# Edits to a nanobody at its interface with a CsbD-like protein

Target, a CsbD-like protein from Halanaerobium: MDKQQLKSDWDDLKDSVQQKWDELTDQDFSEIKGDKDKLISHIQDKYQQSKEKATQEVNKWLAKFDK

Starting nanobody (VHH): DVQLVESGGGLVQAGGSLRVSCAASGRTRLILGMGWFRQAPGKEREFVAAISLIDDTTYYADSVKGRFTISRDSAKNTVYLQMNSLKPEDTAVYYCAASNAADDDDYDRPSRYKYWGQGTQVTVSS

Here is the predicted structure of the unmutated complex.
């Protein structure tokens, strides 16, 4: 799934996002708005992960939709 | 959005076989797992079978193991439930369900599934 697909599908992905990252709140979801860089930043903050690790986890999650 | 349509239900004698199908349409790229649930009158919806669309891993309720097989057609976003050695207690409405969850945790829980079909009736006579 590319950046444009993530933006367009964001509202339908809420359950998948919060299942994967259960520390992300409804407020986090509303602030991210399908922006990949914001998703990475919110994961960094909530899970105290490096940008590199958070980016890797987001990319792995996005790749599952290219099944 | 995602739409699921079941087909293939009907009346069959005990010991018989039946195949039900579920066709997914719409934003099917969002679907990472699909499954079958069933509900008999006066009972709660129960898990039957599930398949991962990532790696084709399959799961079955104990009551159907060895009799039912879940499969899929990757080209058409369609899943099948082949039901063999049918018993009267298999009588129910069979519901197709789909999930966008990235792992298989709680694959047997209805709450795991975001999208649901309207169901197809399966009746097994003695």
């Amino acid at each position: 799934m590319d950046k444009q697909q993530l933006k367009s599908d964001w509202d339908d992905l809420k359950d998948s996002v919060q299942q994967k990252w259960d520390e992300l709140t409804d407020q986090d979801f509303s602030e991210i708005k399908g922006d990949k860089d914001k998703l990475i930043s919110h994961i960094q903050d909530k899970y105290q992960q490096s940008k590199e690790k958070a980016t890797q986890e987001v990319n792995k999650w996005l790749a599952k939709f290219d099944k | 959005d995602v739409q699921l349509v079941e087909s293939g239900g009907g009346l069959v004698q005990a010991g018989g076989s039946l195949r039900v199908s579920c066709a997914a349409s719409g934003r099917t790229r969002l679907i990472l797992g699909m499954g079958w649930f069933r509900q008999a009158p006066g009972k709660e919806r129960e898990f039957v079978a599930a398949i991962s669309l990532i790696d084709d891993t399959t799961y079955y309720a104990d009551s159907v193991k060895g009799r039912f097989t879940i499969s899929r057609d990757s080209a058409k976003n369609t899943v099948y439930l082949q039901m063999n050695s049918l018993k009267p207690e298999d009588t129910a409405v069979y519901y197709c369900a789909a999930s966008n969850a990235a792992d298989d945790d709680d694959y047997d829980r209805p709450s795991r599934y975001k999208y649901w079909g309207q169901g197809t009736q399966v009746t097994v006579s003695s």

The site is mostly helical. It includes the target's acidic D9, D12 and D15, the neighboring L13, S16, Q19 and K20, and a C-terminal group of W61, K64, F65 and K67. In the starting design, the binder's CDR1 reaches from target S8 and D9 to K67, CDR2 rests against K64 and K67, and CDR3 lies mainly along the stretch from D12 to Q19.

All structures here are computed models, and all binding outcomes are predictions rather than measurements. Residues are numbered sequentially along each chain, not by an antibody scheme. Each mutant is built from and compared with the incumbent, the best design up to that point.

## The binder's loops at target K67 and the acidic patch

The I31D mutant should bind the target far less tightly than the incumbent, which is the starting design. Binder I31, in CDR1, hydrogen-bonds through its backbone to target K67, whereas the mutant cannot be placed reliably on the target. Aspartate has the same backbone atoms, so the likelier difficulty is a charge close to the nonpolar target residues L13 and F65. The edit is dropped.

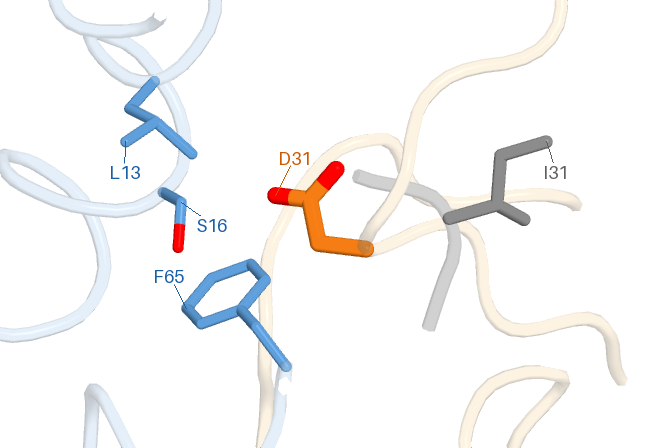
Binder edit I31D, with the old side chain in gray, the new one in orange, and target L13, S16 and F65 in blue. In every panel, a dashed line is a polar contact in that particular model; the text counts only contacts that most of the models share.

Consider L32T in CDR1 together with N100T and Y115V in CDR3. The combination is predicted to hurt binding severely. In the incumbent, binder L32 lies against target K64, F65 and K67, binder N100 hydrogen-bonds to target D12 and S16, and binder Y115 only grazes D12. The mutant has no well-defined binding mode. Losing leucine's nonpolar reach is a plausible cause, but the edits cannot be separated here, and none is kept.

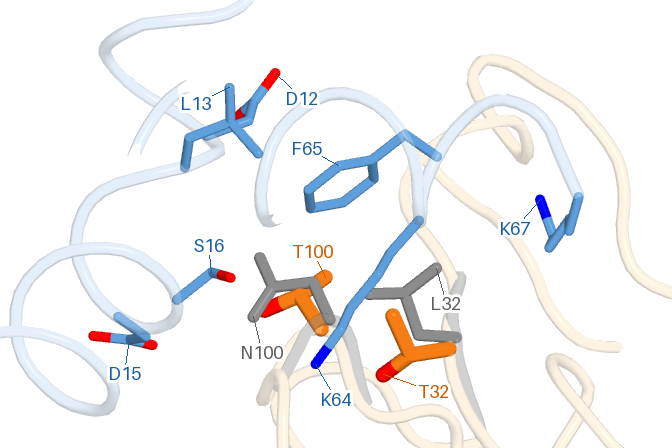
N100T and L32T laid onto the earlier design's pose, with target D12, S16, K64, F65 and K67.

For T28Y in CDR1 with L53A and I54L in CDR2, the model expects binding to fall sharply. Beforehand, binder T28 makes a backbone hydrogen bond to target K67, while binder L53 and I54 rest on K67 and K64, respectively. Afterward, the nanobody's position is uncertain. The CDR2 edits may spoil the fit against the lysines' hydrocarbon stems, or the bulky tyrosine may disturb CDR1. The incumbent stays.

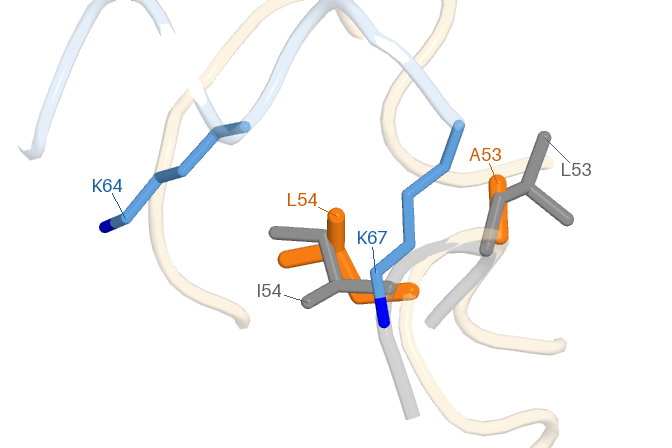
I54L and L53A beside target K64 and K67.

When L30E is introduced into the incumbent, predicted binding is greatly weakened. Binder L30, in CDR1, nestles against target D9, D12 and L13, and the glutamate mutant yields no dependable complex. A carboxylate here would probably be repelled by the aspartates and be a poor partner for L13. Leucine is retained.

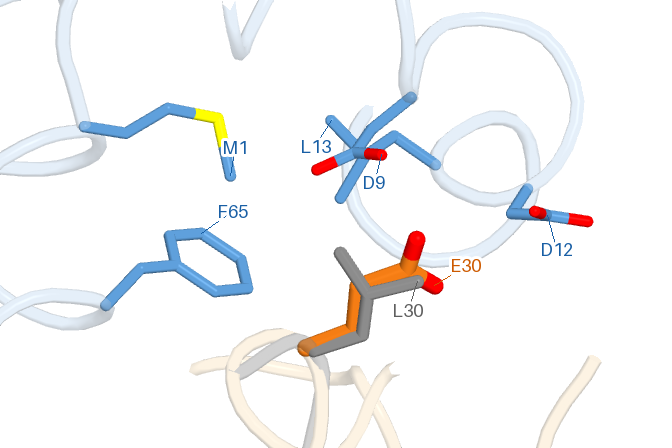
L30E laid onto the earlier design's pose, among target M1, D9, D12, L13 and F65.

## CDR3 around target Q19

The predicted effect of A101L, A102T and D103E together is favorable. Binder A101 touches only target Q19, whereas L101 extends across D15, S16 and Q19. Binder T102 keeps alanine's backbone hydrogen bond to Q19, loses the one to K64, and gains packing against target W61, K64 and F65. Binder D103 hydrogen-bonds to Q19; the longer E103 stays engaged with Q19 and also forms salt bridges with target K20 and K64.

Elsewhere, binder L32 loses its packing against K64, and binder N100 its packing against S16. The larger side chains appear to more than compensate by covering more surface and pairing charges, although no single edit can be credited from this comparison. The triple mutant becomes the incumbent.

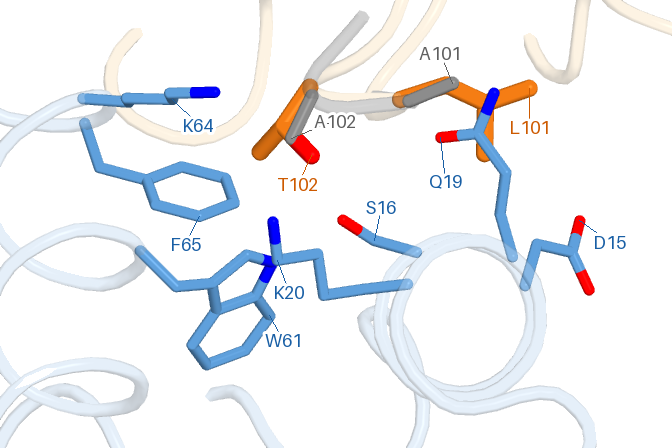
A102T and A101L with target D15, S16, Q19, W61, K64 and F65.

## CDR1 from target D9 to K67

The I31V mutant should bind more tightly than the incumbent. Valine preserves the backbone hydrogen bond to target K67, and the only contact change is that binder K114 stops packing against target D12. The contacts therefore do not explain the gain. Given the aspartate result, one reading is that this position suits a compact, branched, nonpolar residue. V31 is carried forward.

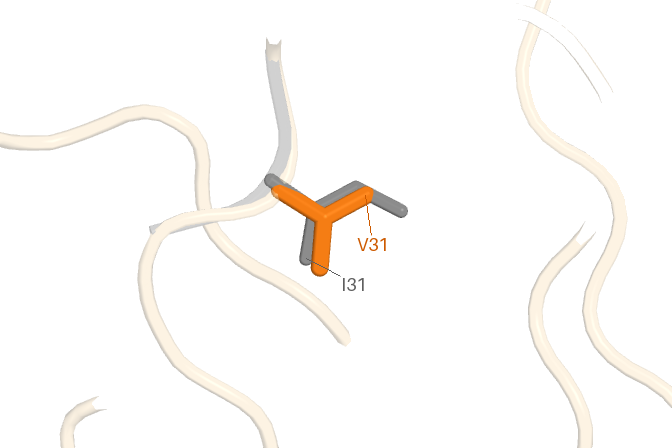
I31V, with no target residue close enough to be drawn.

Consider R27K. It makes no appreciable difference to predicted binding. Binder R27 packs against target D9 and forms salt bridges with D9 and D12; lysine gives up the packing but keeps the bridges. This suggests that either cation can serve the acidic patch. The incumbent keeps R27.

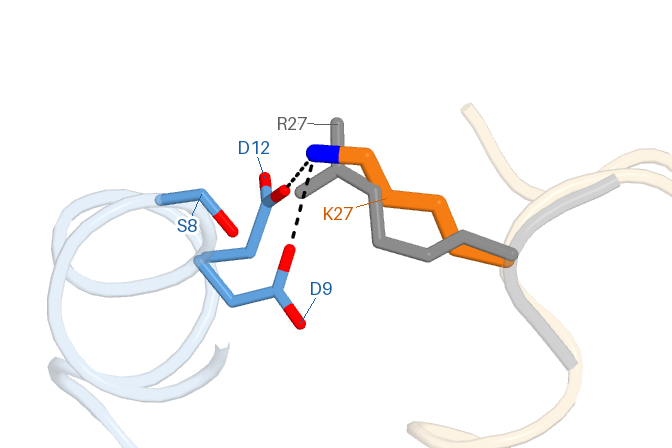
R27K beside target S8, D9 and D12.

For T28R, the model expects binding to hold. Threonine and arginine both hydrogen-bond to target K67 through the binder's main chain, which may be why so different a side chain is tolerated. The edit is not adopted.

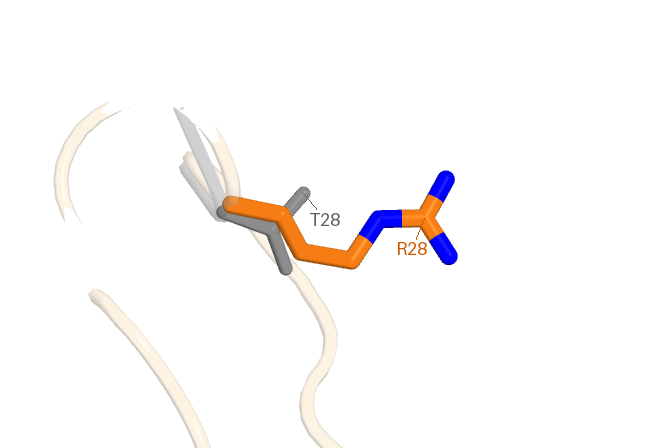
T28R, with no target residue near enough to appear.

## CDR3 and the target's helical surface

When N100T alone is introduced into the incumbent, predicted binding is weakened. Binder N100 hydrogen-bonds to the backbone of target D12 and, through its own backbone, to target S16. Threonine retains only the S16 bond, presumably because it is too short to stand in for the asparagine amide. Binder K114 regains its packing against D12, evidently without making up the difference. N100 stays.

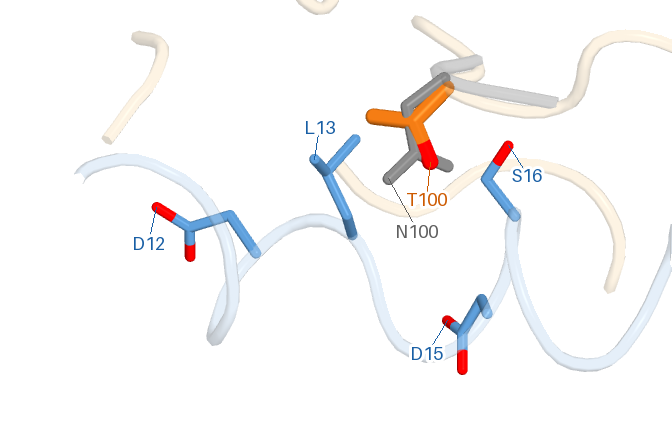
N100T with target D12, L13, D15 and S16.

The computed effect of combining V31I in CDR1 with T102A and E103N in CDR3 is unfavorable. Binder position 31 keeps its backbone bond to target K67. Binder A102, however, only skims target S16, Q19, W61 and K64, where threonine bonds to Q19 and packs against W61, K64 and F65. The neutral N103 loses the salt bridges to target K20 and K64 and scarcely reaches Q19. Binder R27 gains a hydrogen bond to the backbone of target S8. The thinner CDR3 contact probably contributes, but the mutant also reverses the beneficial I31V edit, so the cost cannot be apportioned. The incumbent is unchanged.

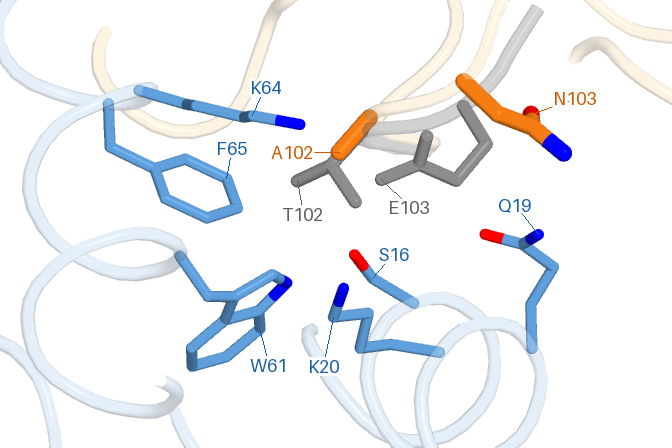
T102A and E103N with target S16, Q19, K20, W61, K64 and F65.

The D104P mutant should bind more tightly than the incumbent. Neither residue at this CDR3 position makes a lasting contact with the target, and binder L30 loses its packing against target D12, so the contacts offer no explanation. Proline restricts backbone motion and might hold binder residues 101 to 103 in a shape that suits the target; removing a negative charge could also matter. P104 joins the incumbent.

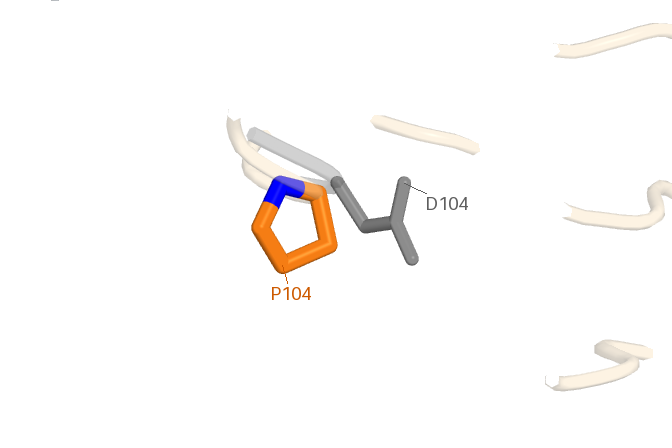
D104P, with no target residue within drawing range.

## CDR1 and CDR3 side chains facing the target

Consider L30R. It is predicted to hurt binding severely. Binder L30 now sits against target D9 and L13, and with arginine no convincing bound arrangement emerges. Arginine complements the nearby aspartates in charge, yet like glutamate it carries a large penalty. The position therefore seems to depend on nonpolar fit against L13 more than on electrostatics. The edit is discarded.

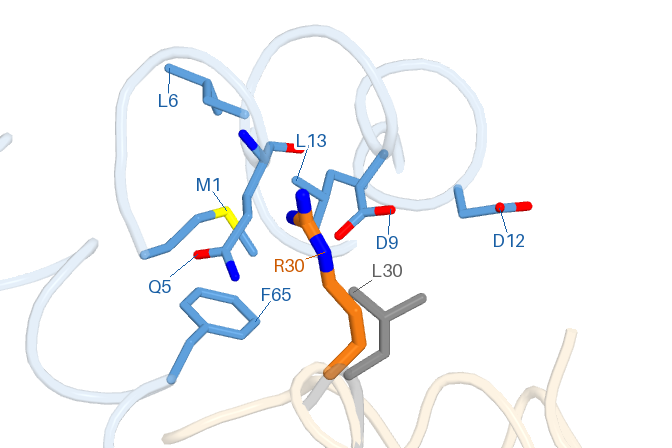
L30R laid onto the earlier design's pose, with target residues including D9, D12, L13 and F65.

For E103R, the model expects binding to fall. Arginine still lies against target Q19 and hydrogen-bonds to its backbone, but glutamate's salt bridges to target K20 and K64 disappear. The adjacent binder T102 loses its backbone bond to Q19 and its packing against W61 and K64, gaining a hydrogen bond to K64 instead. Binder L30 and L32 recover contact with target D12 and K64, respectively. A positive charge facing the lysines probably unsettles this part of CDR3, and E103 is retained.

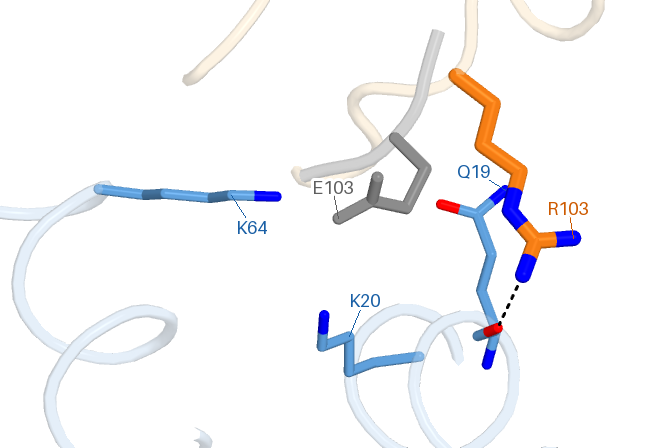
E103R beside target Q19, K20 and K64.

When L32R is introduced into the incumbent, modelled binding is greatly weakened. Binder L32 packs against target F65 and K67. Arginine keeps the F65 contact and adds a hydrogen bond to the backbone of target K64, but no longer rests on K67. The backbone bonds from binder T28 and V31 to K67 also vanish, as does the packing of binder R29 against target Q5. Leucine appears to help seat the target's C-terminus against CDR1, and it stays.

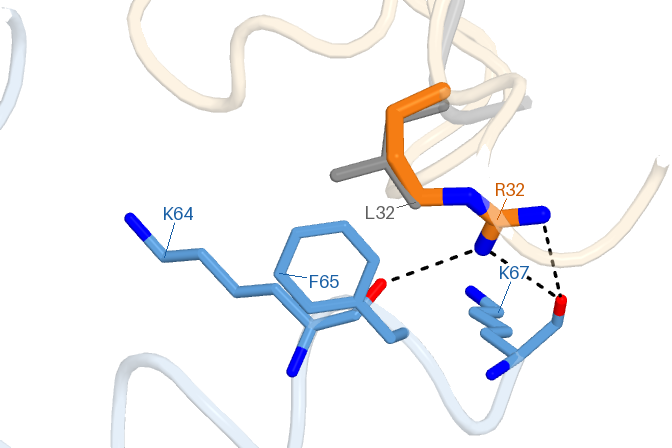
L32R beside target K64, F65 and K67.

The predicted effect of L101N is strongly unfavorable. Binder L101 spans target D15, S16 and Q19, while asparagine reaches only Q19, albeit with a new hydrogen bond. Binder T102 and E103 both lose their backbone bonds to Q19, and E103 also stops packing against it. Gains in CDR1, from binder R27 to target S8 and binder L30 to target D12, do not offset this. Leucine's broad contact with the helix probably positions the residues that follow it. L101 is kept.

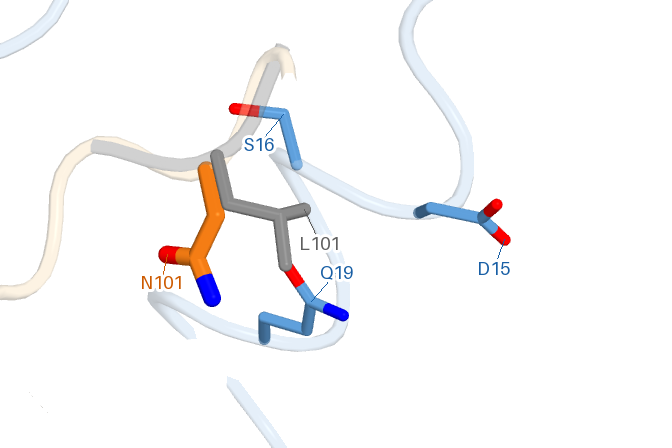
L101N with target D15, S16 and Q19.

The L30G mutant should bind far less tightly than the incumbent. Glycine removes the side chain that meets target D9 and L13, and the nanobody has no reliable placement. Since no charge is added, the result supports the inference that leucine's packing itself matters, although glycine may also loosen CDR1. The edit is rejected.

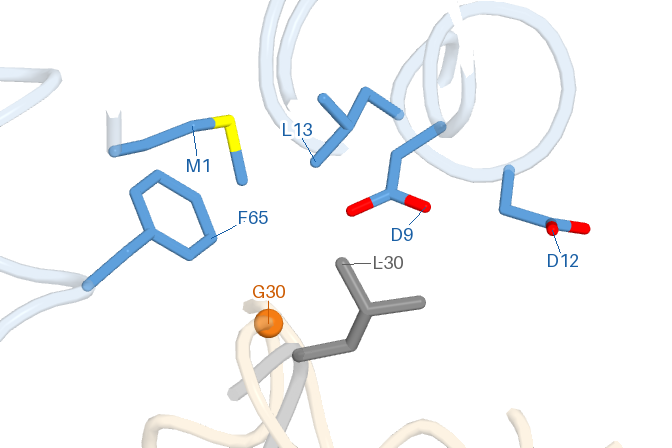
L30G laid onto the earlier design's pose, among target M1, D9, D12, L13 and F65.

## The interface as a whole

The best design carries I31V, A101L, A102T, D103E and D104P. It is predicted to bind far better than the starting nanobody, and its interface is modelled with confidence.

Final sequence: DVQLVESGGGLVQAGGSLRVSCAASGRTRLVLGMGWFRQAPGKEREFVAAISLIDDTTYYADSVKGRFTISRDSAKNTVYLQMNSLKPEDTAVYYCAASNLTEPDDYDRPSRYKYWGQGTQVTVSS

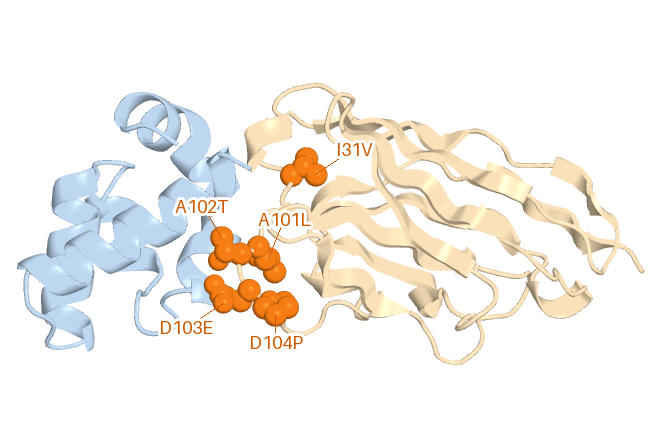
The whole final complex, with the target in pale blue, the binder in pale orange, and side chains that differ from the start as orange spheres.

In CDR1, the predictions favor leucine at binder position 30 against target D9 and L13, leucine at 32 against target F65 and K67, and a compact valine between them. Either arginine or lysine at 27 pairs with target D9 and D12, while position 28 contacts K67 through its backbone and accepts threonine or arginine. In CDR2, L53 and I54 cover the target's C-terminal lysines, though the evidence for keeping them comes only from a combined mutant.

In CDR3, the predictions favor asparagine at 100 to reach the backbone of target D12, leucine at 101 across D15, S16 and Q19, and glutamate at 103 to pair with K20 and K64. They also favor proline at 104, just outside the contact area, and threonine at 102 against W61, K64 and F65, although the threonine is never tested alone. They disfavor either charge or glycine at 30, aspartate at 31, arginine at 32 or 103, threonine at 100 and asparagine at 101. Although this target is rich in charged residues, the predictions consistently favor keeping the binder's nonpolar packing at 30, 32 and 101, with complementary charges alongside it.